# A nanobody against Primorskyibacter acylphosphatase

The target is acylphosphatase from Primorskyibacter: MTRKIARKARVMGQVQGVAFRTWTQAEARKRDLHGWVRNNDDGSVSAMFIGPEDAVEEMLDRLRDGPGAAAVRDIEVEKLPASPDISGFEITG

The starting binder is a nanobody, numbered sequentially along its chain: QVQLVESGGGLVQAGGSLRLSCAASGFTSYIDMMAWYRQAPGKEREWVAAIITGSGETKYADSVKGRFTISRDNAKNTVYLQMNSLKPEDTAVYYCYVIAAYSYWGQGTQVTVSA

This is the structural model for those sequences.
Amino acid sequence: MTRKIARKARVMGQVQGVAFRTWTQAEARKRDLHGWVRNNDDGSVSAMFIGPEDAVEEMLDRLRDGPGAAAVRDIEVEKLPASPDISGFEITG
Amino acid sequence: QVQLVESGGGLVQAGGSLRLSCAASGFTSYIDMMAWYRQAPGKEREWVAAIITGSGETKYADSVKGRFTISRDNAKNTVYLQMNSLKPEDTAVYYCYVIAAYSYWGQGTQVTVSA
């Protein structure tokens, strides 16, 4: 039985204005992941992913690709403690 | 510098109420989520309640649903946990937890519920 985990990612590079958030939402929803994604003031994108470990890790690997117009330079990942049951996957900013 | 300051803990009889506060200061980035966790002696730290800043959505652990209410004062970056109908099982150190550019833990505040 796969344990639910939570990860926070901060994605750096050419990742705003290139449909990164809508792409992330679609990819997360395909995997039944919950959480959010938003733009940061410094040009990076932050996201939180909650779900089975294998699905979350696959999603983190997908972030390195991004949508066609994006150029991901680096991703910082933070392990989070046992997470609340958040509904869906939403763009929050 | 980032600071999380919890207050409002104490000793209370079963059936009573307490209100916890966590004042968040020194944040230079958007705060995504504010939450409360608790840790009873000999147990792992567990999630209690959370509030998502953007949507305003609140979530509760099943063990506290209907008894605890999380709320936030956006102007003050302060999150509250109103705890009603307290039970001895609620005895724990309660921690404020904030997700922003990074995640941050408060120092914790002791809540003790006597029979």

All structures here are modeled, and every binding effect is a prediction drawn from them rather than a measurement.

## The CDR1 and CDR2 loops

Trial 1 swaps tyrosine 30 to arginine in CDR1 and isoleucine 52 to phenylalanine in CDR2. In the starting design, our first reference, Tyr30 rests against target Arg38 and Ile52 against target Ile86. The prediction: no appreciable change in binding. Arg30 keeps the Arg38 contact and hydrogen-bonds with that residue and target Thr92, while Phe52 also reaches target Pro84. Binder Ile99 loses target Met48, so gains and losses may cancel. The reference stays.

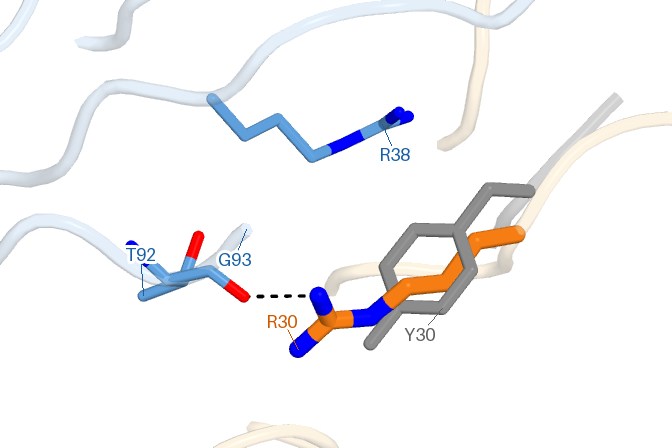
Tyrosine 30 to arginine near target Arg38 and Thr92, with the old side chain gray, the new one orange and target residues blue. The close-ups each come from a single predicted structure, whose polar contacts are dashed; the text follows the consensus of the predictions, so the two can differ.

Trial 2 swaps aspartate 32 to alanine and methionine 33 to leucine, both in CDR1. Asp32 lies against target Trp36 and forms a salt bridge with target Arg38; Met33 grazes Trp36 and target Pro84. Against the reference, the pair is predicted to leave a far poorer binder. No reliable docked arrangement emerges. Losing the salt bridge is a plausible cause, though Leu33 may contribute.

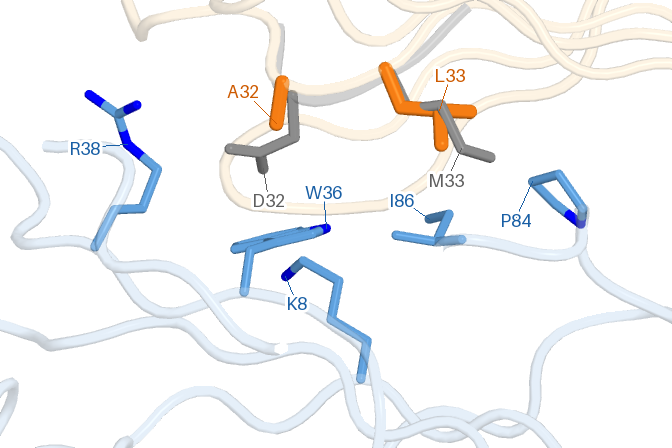
Aspartate 32 to alanine and methionine 33 to leucine, near target Trp36, Arg38 and Pro84.

Trial 3 swaps lysine 59 to methionine in CDR2, where the lysine leans on target Pro84. Computed scoring places the variant below the reference, and its position on the target is uncertain. Methionine offers a long, greasy chain without a charge, which suggests that lysine supplies more than packing.

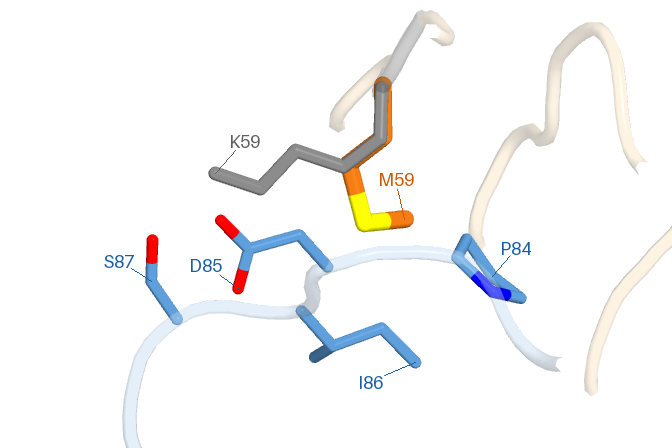
Lysine 59 to methionine, laid onto the earlier design's pose beside target Pro84 and Asp85.

Trial 4 swaps the same Pro84 neighbor, lysine 59, to glutamine. As a result, predicted affinity falls sharply, again without a trustworthy complex. Neither a greasy nor a polar neutral side chain substitutes, so the positive charge probably matters, perhaps because target Asp85 is nearby. The starting design remains the reference.

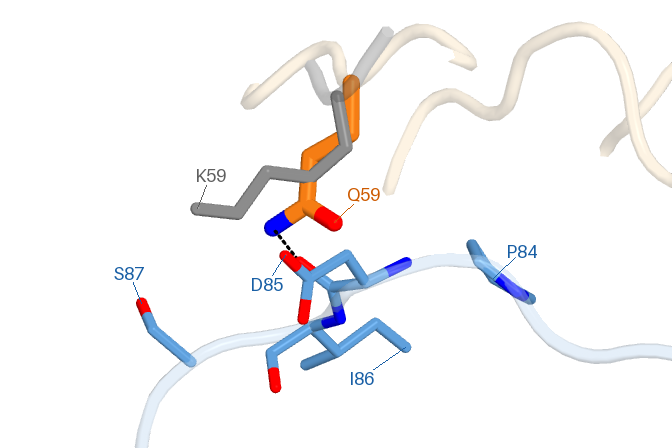
Lysine 59 to glutamine beside target Pro84, Asp85 and Ile86.

## CDR3 and the neighboring loops

Trial 5 swaps alanine 101 to methionine in CDR3. The alanine's backbone hydrogen-bonds to target Lys8. The variant's predicted affinity increases. Met101 preserves that bond and extends to target Arg10 and Asn40, probably covering surface that alanine is too short to reach. Even polar residues offer carbon atoms for such packing. This becomes the reference.

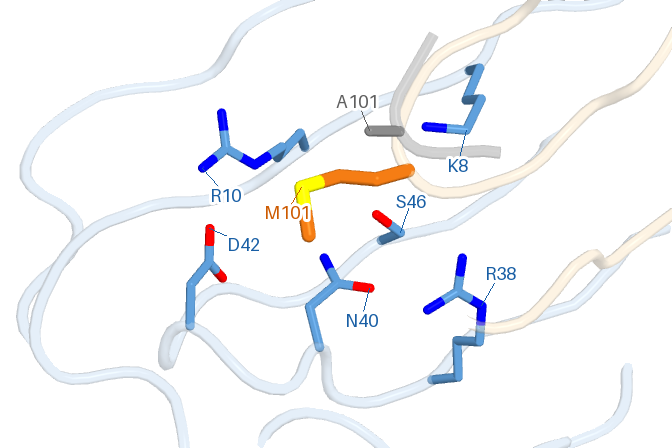
Alanine 101 to methionine among target Lys8, Arg10, Asn40 and Asp42.

Trial 6 swaps glycine 54 to serine in CDR2 and isoleucine 99 to alanine in CDR3. Gly54 has no consistent partner, while Ile99 sits against target Lys8, Trp36 and Met48. The prediction: a better binder. Ser54 meets target Thr92, and Ala99 only brushes Lys8 and Trp36. Binder Lys59 shifts from target Pro84 to Asp85, and binder Tyr97 picks up target Leu80. A smaller residue 99 may let the surfaces settle differently, but the swaps cannot be credited separately. Both join the reference.

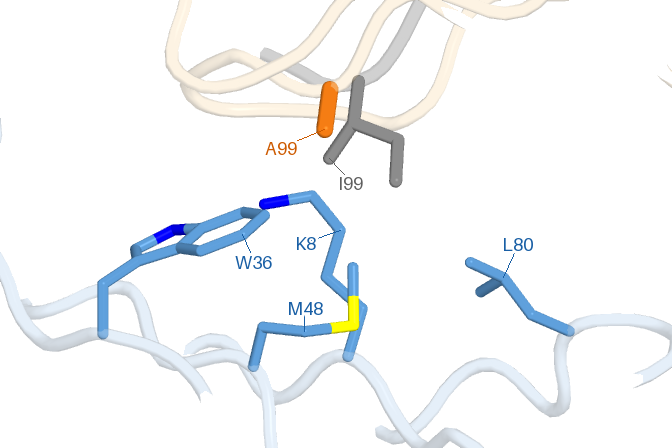
Isoleucine 99 to alanine facing target Lys8, Trp36 and Met48.

Trial 7 swaps tyrosine 30 to arginine and lysine 59 to aspartate, at positions touching target Arg38 and Asp85 respectively. Against the reference, the pair is predicted to leave a much poorer binder, with no dependable placement. Arg30 is tolerated in trial 1, so suspicion falls on Asp59, which could repel target Asp85.

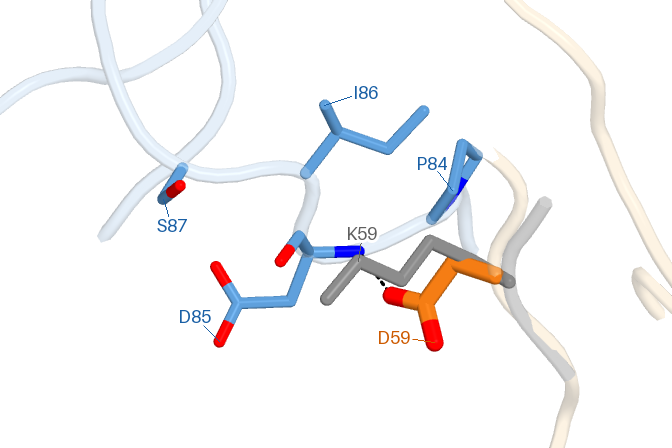
Lysine 59 to aspartate near target Pro84, Asp85 and Ser87.

Trial 8 swaps alanine 99, lightly touching target Lys8 and Trp36, to serine. Computed scoring places the variant about level with the reference. Ser99 hydrogen-bonds to Lys8, binder Asp32 gains a salt bridge to it, and binder Tyr30 adds a backbone hydrogen bond with target Arg38. New polar bonds may only repay the cost of displacing water. Ala99 stays.

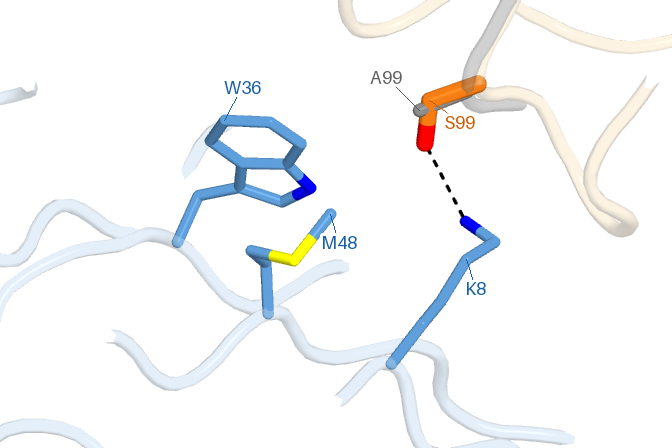
Alanine 99 to serine near target Lys8, Trp36 and Met48.

Trial 9 swaps tyrosine 30 to phenylalanine and, in CDR3, tyrosine 102 to glycine. The rings lie against target Arg38 and Arg10 respectively. As a result of these swaps, predicted affinity decreases. Phe30 retains its contact, whereas Gly102 leaves Arg10 and just skims target Lys8. Although binder Met101 gains contact with Arg10, losing the ring at 102 and loosening the backbone is the likelier explanation.

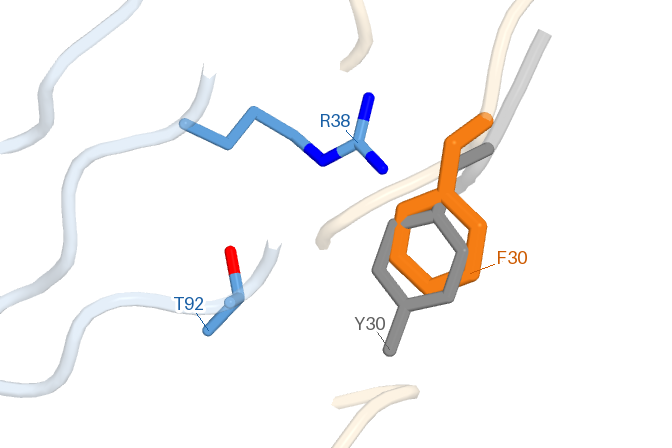
Tyrosine 30 to phenylalanine beside target Arg38 and Thr92.

Trial 10 swaps lysine 59, which contacts target Asp85, to glutamate, and alanine 99, which brushes target Lys8 and Trp36, to glycine. The variant's predicted affinity drops steeply, and no convincing complex forms. Charge repulsion at 59 would fit the earlier trials, though Gly99 could also make CDR3 too flexible.

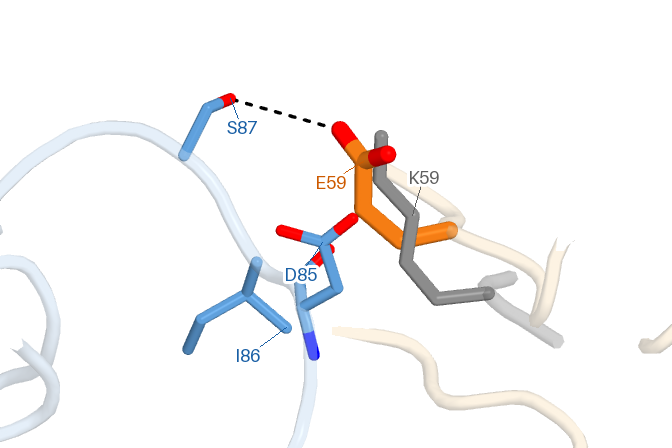
Lysine 59 to glutamate near target Asp85, Ile86 and Ser87.

Trial 11 swaps aspartate 32 to glycine and, in CDR3, tyrosine 97 to isoleucine. Asp32 contacts target Trp36 and pairs with target Arg38; Tyr97 touches target Leu80. The prediction: a far worse binder. Its docking is unresolved. Removing the salt bridge is again suspect, but the branched Ile97 may also fit badly.

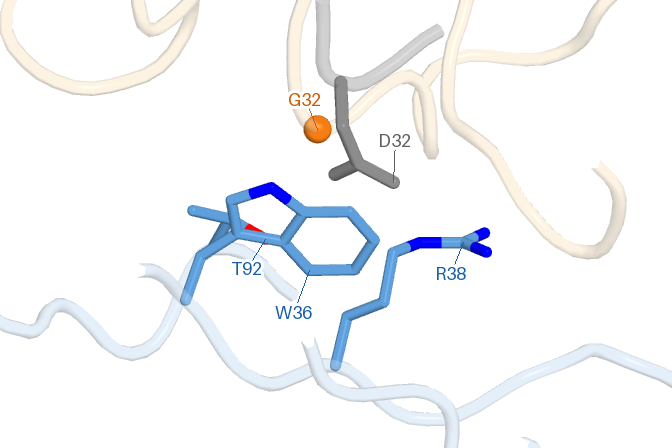
Aspartate 32 to glycine near target Trp36 and Arg38.

Trial 12 swaps aspartate 32 to tyrosine and serine 54 to glycine, at positions meeting target Trp36 and Arg38, and target Thr92, respectively. Against the reference, the pair is predicted to leave a much poorer binder, with no settled placement. Earlier designs dock with Gly54, which points toward position 32. Small and large replacements there all lack the charge that complements Arg38. The trial 6 design remains the reference.

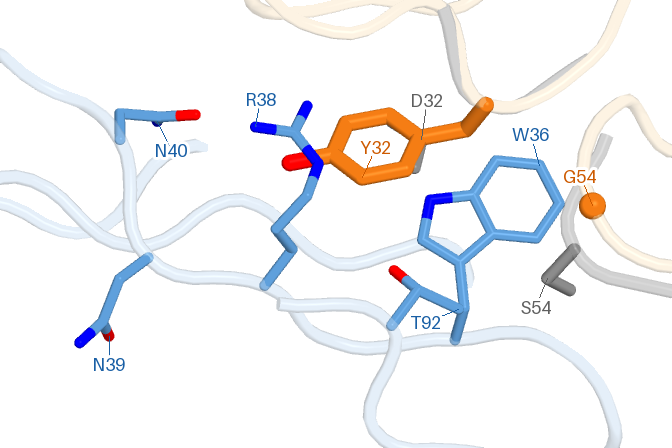
Aspartate 32 to tyrosine and serine 54 to glycine, laid onto the earlier design's pose near target Trp36, Arg38 and Thr92.

## Around target Lys8 and the stretch from Glu78 to Ser87

Trial 13 swaps serine 103 to leucine in CDR3, where the serine hydrogen-bonds to target Glu78. Computed scoring places the variant far below the reference. Yet Leu103 touches target Lys8, Glu78 and Leu80 and makes a backbone hydrogen bond with Glu78, while binder Tyr30 and Tyr102 gain hydrogen bonds too. The contacts alone do not explain the loss. Possibly a greasy group crowds charged residues better served by a small hydroxyl.

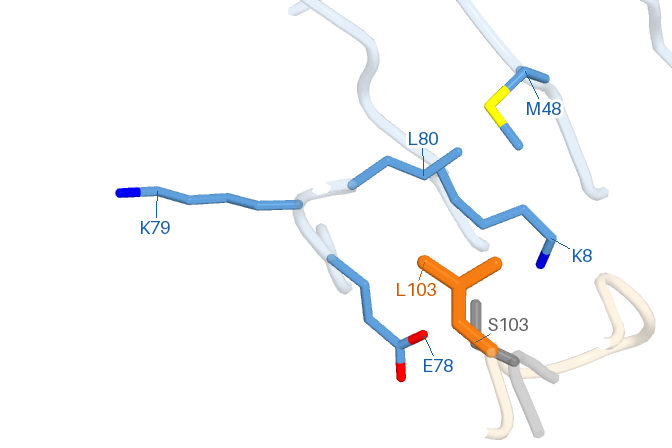
Serine 103 to leucine among target Lys8, Glu78 and Leu80.

Trial 14 swaps alanine 99 to tyrosine and tyrosine 102 to lysine. Ala99 grazes target Lys8 and Trp36, and Tyr102 covers target Arg10. As a result of the pair, predicted affinity decreases greatly. Tyr99 presses against Lys8 and Trp36, while Lys102 leaves Arg10 and scarcely reaches target Glu78. Binder Lys59 and Tyr97 gain hydrogen bonds, but binder Ala100 loses its backbone bond to Lys8 and binder Met101 loses target Asp42. Bulk at 99 may displace the loop, and Lys102 may be repelled by Arg10.

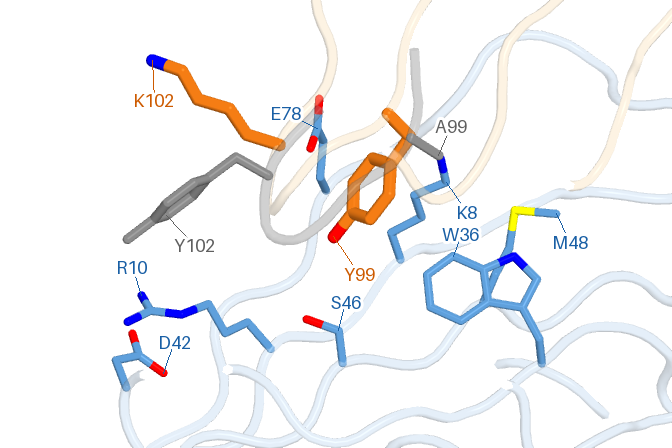
Alanine 99 to tyrosine and tyrosine 102 to lysine, near target Lys8, Arg10, Trp36 and Glu78.

Trial 15 swaps tyrosine 97, resting on target Leu80, to leucine. The variant's predicted affinity is roughly maintained. Leu97 keeps that hydrophobic contact, so a ring seems unnecessary. Meanwhile, target Arg10 trades contact with binder Tyr102 for binder Met101. The reference keeps Tyr97.

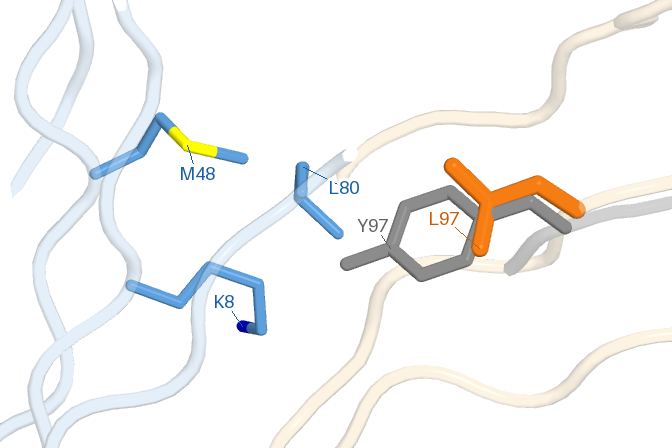
Tyrosine 97 to leucine near target Lys8, Met48 and Leu80.

Trial 16 swaps glutamate 57 to asparagine in CDR2 and serine 103 to phenylalanine. The old residues hydrogen-bond to target Ser87 and Glu78 respectively. The prediction: a far worse binder. Asn57 has no lasting partner, Phe103 lies against target Lys8 and Glu78 without the hydrogen bond, and framework Trp47 gains target Asp85. Bulk at 103 echoes trial 13, although the lost bond at 57 could add to the cost.

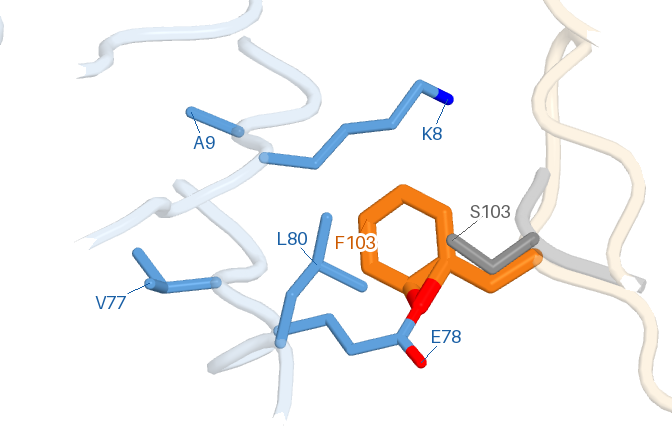
Serine 103 to phenylalanine near target Lys8, Glu78 and Leu80.

Trial 17 swaps tyrosine 97, the partner of target Leu80, to phenylalanine. Against the reference, this is predicted to leave the binder essentially unchanged. Phe97 still meets Leu80, and binder Glu57 adds packing against target Ser87. The tyrosine hydroxyl appears dispensable, but the swap is not kept.

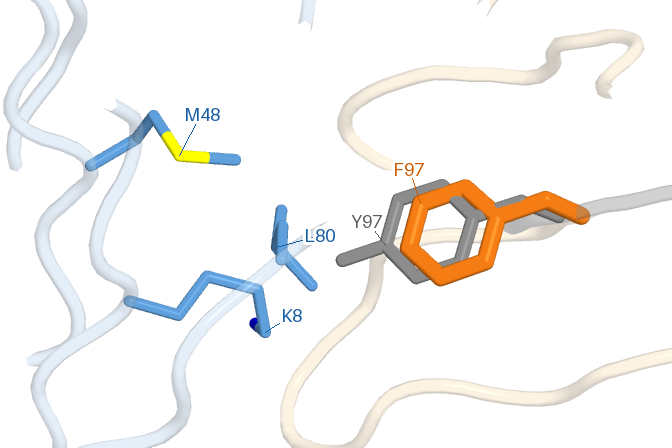
Tyrosine 97 to phenylalanine near target Lys8, Met48 and Leu80.

Trial 18 swaps alanine 50 to asparagine in CDR2 and alanine 100 to serine in CDR3. Ala50 just reaches target Pro84, and the Ala100 backbone hydrogen-bonds to target Lys8. Computed scoring places the variant far above the reference. Asn50 hydrogen-bonds to the backbone of target Asp85, and Ser100 retains the Lys8 bond. Framework Tyr37 and Trp47 gain contact with target Ala82 and Asp85 respectively, and binder Met101 with target Arg10. The asparagine may anchor the target loop against the framework, though neither swap is tested alone. Both are kept.

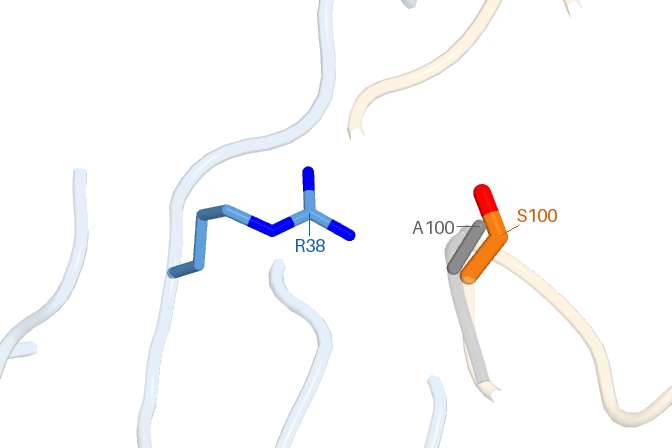
Alanine 100 to serine, with target Arg38 drawn.

## The whole interface

The best design comes from trial 18 and carries Asn50, Ser54, Ala99, Ser100 and Met101. Its interface is confidently modeled, and it is predicted to bind far better than the start.

Its sequence is: QVQLVESGGGLVQAGGSLRLSCAASGFTSYIDMMAWYRQAPGKEREWVANIITSSGETKYADSVKGRFTISRDNAKNTVYLQMNSLKPEDTAVYYCYVASMYSYWGQGTQVTVSA

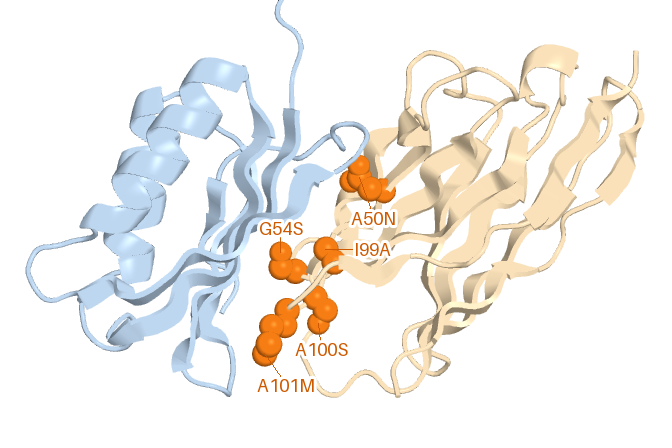
The whole final complex, with the target pale blue, the binder pale orange and side chains that differ from the start as orange spheres.

The predictions favor a binder that holds both the target's strands and its Pro81 to Ser87 loop. Along that loop, they favor binder Lys59 near target Asp85, with Asn50 and Glu57 supplying hydrogen bonds and Ser54 reaching nearby target Thr92. Framework Tyr37, Arg45, Trp47 and Trp105 also contact the loop, though none is varied.

On the strands, they favor acidic binder Asp32 opposite target Arg38, while CDR3 backbone bonds hold target Lys8. The preferred binder side chains are alanine or serine at 99, a long methionine at 101, tyrosine at 102 over target Arg10, and a small hydroxyl at 103 for target Glu78. Position 97 accepts tyrosine, phenylalanine or leucine against target Leu80.

The predictions argue most directly against removing the positive charge at binder position 59 or putting a large hydrophobic group at 103. Evidence from paired swaps also disfavors replacing binder Asp32 or Tyr102, or placing a bulky ring at 99.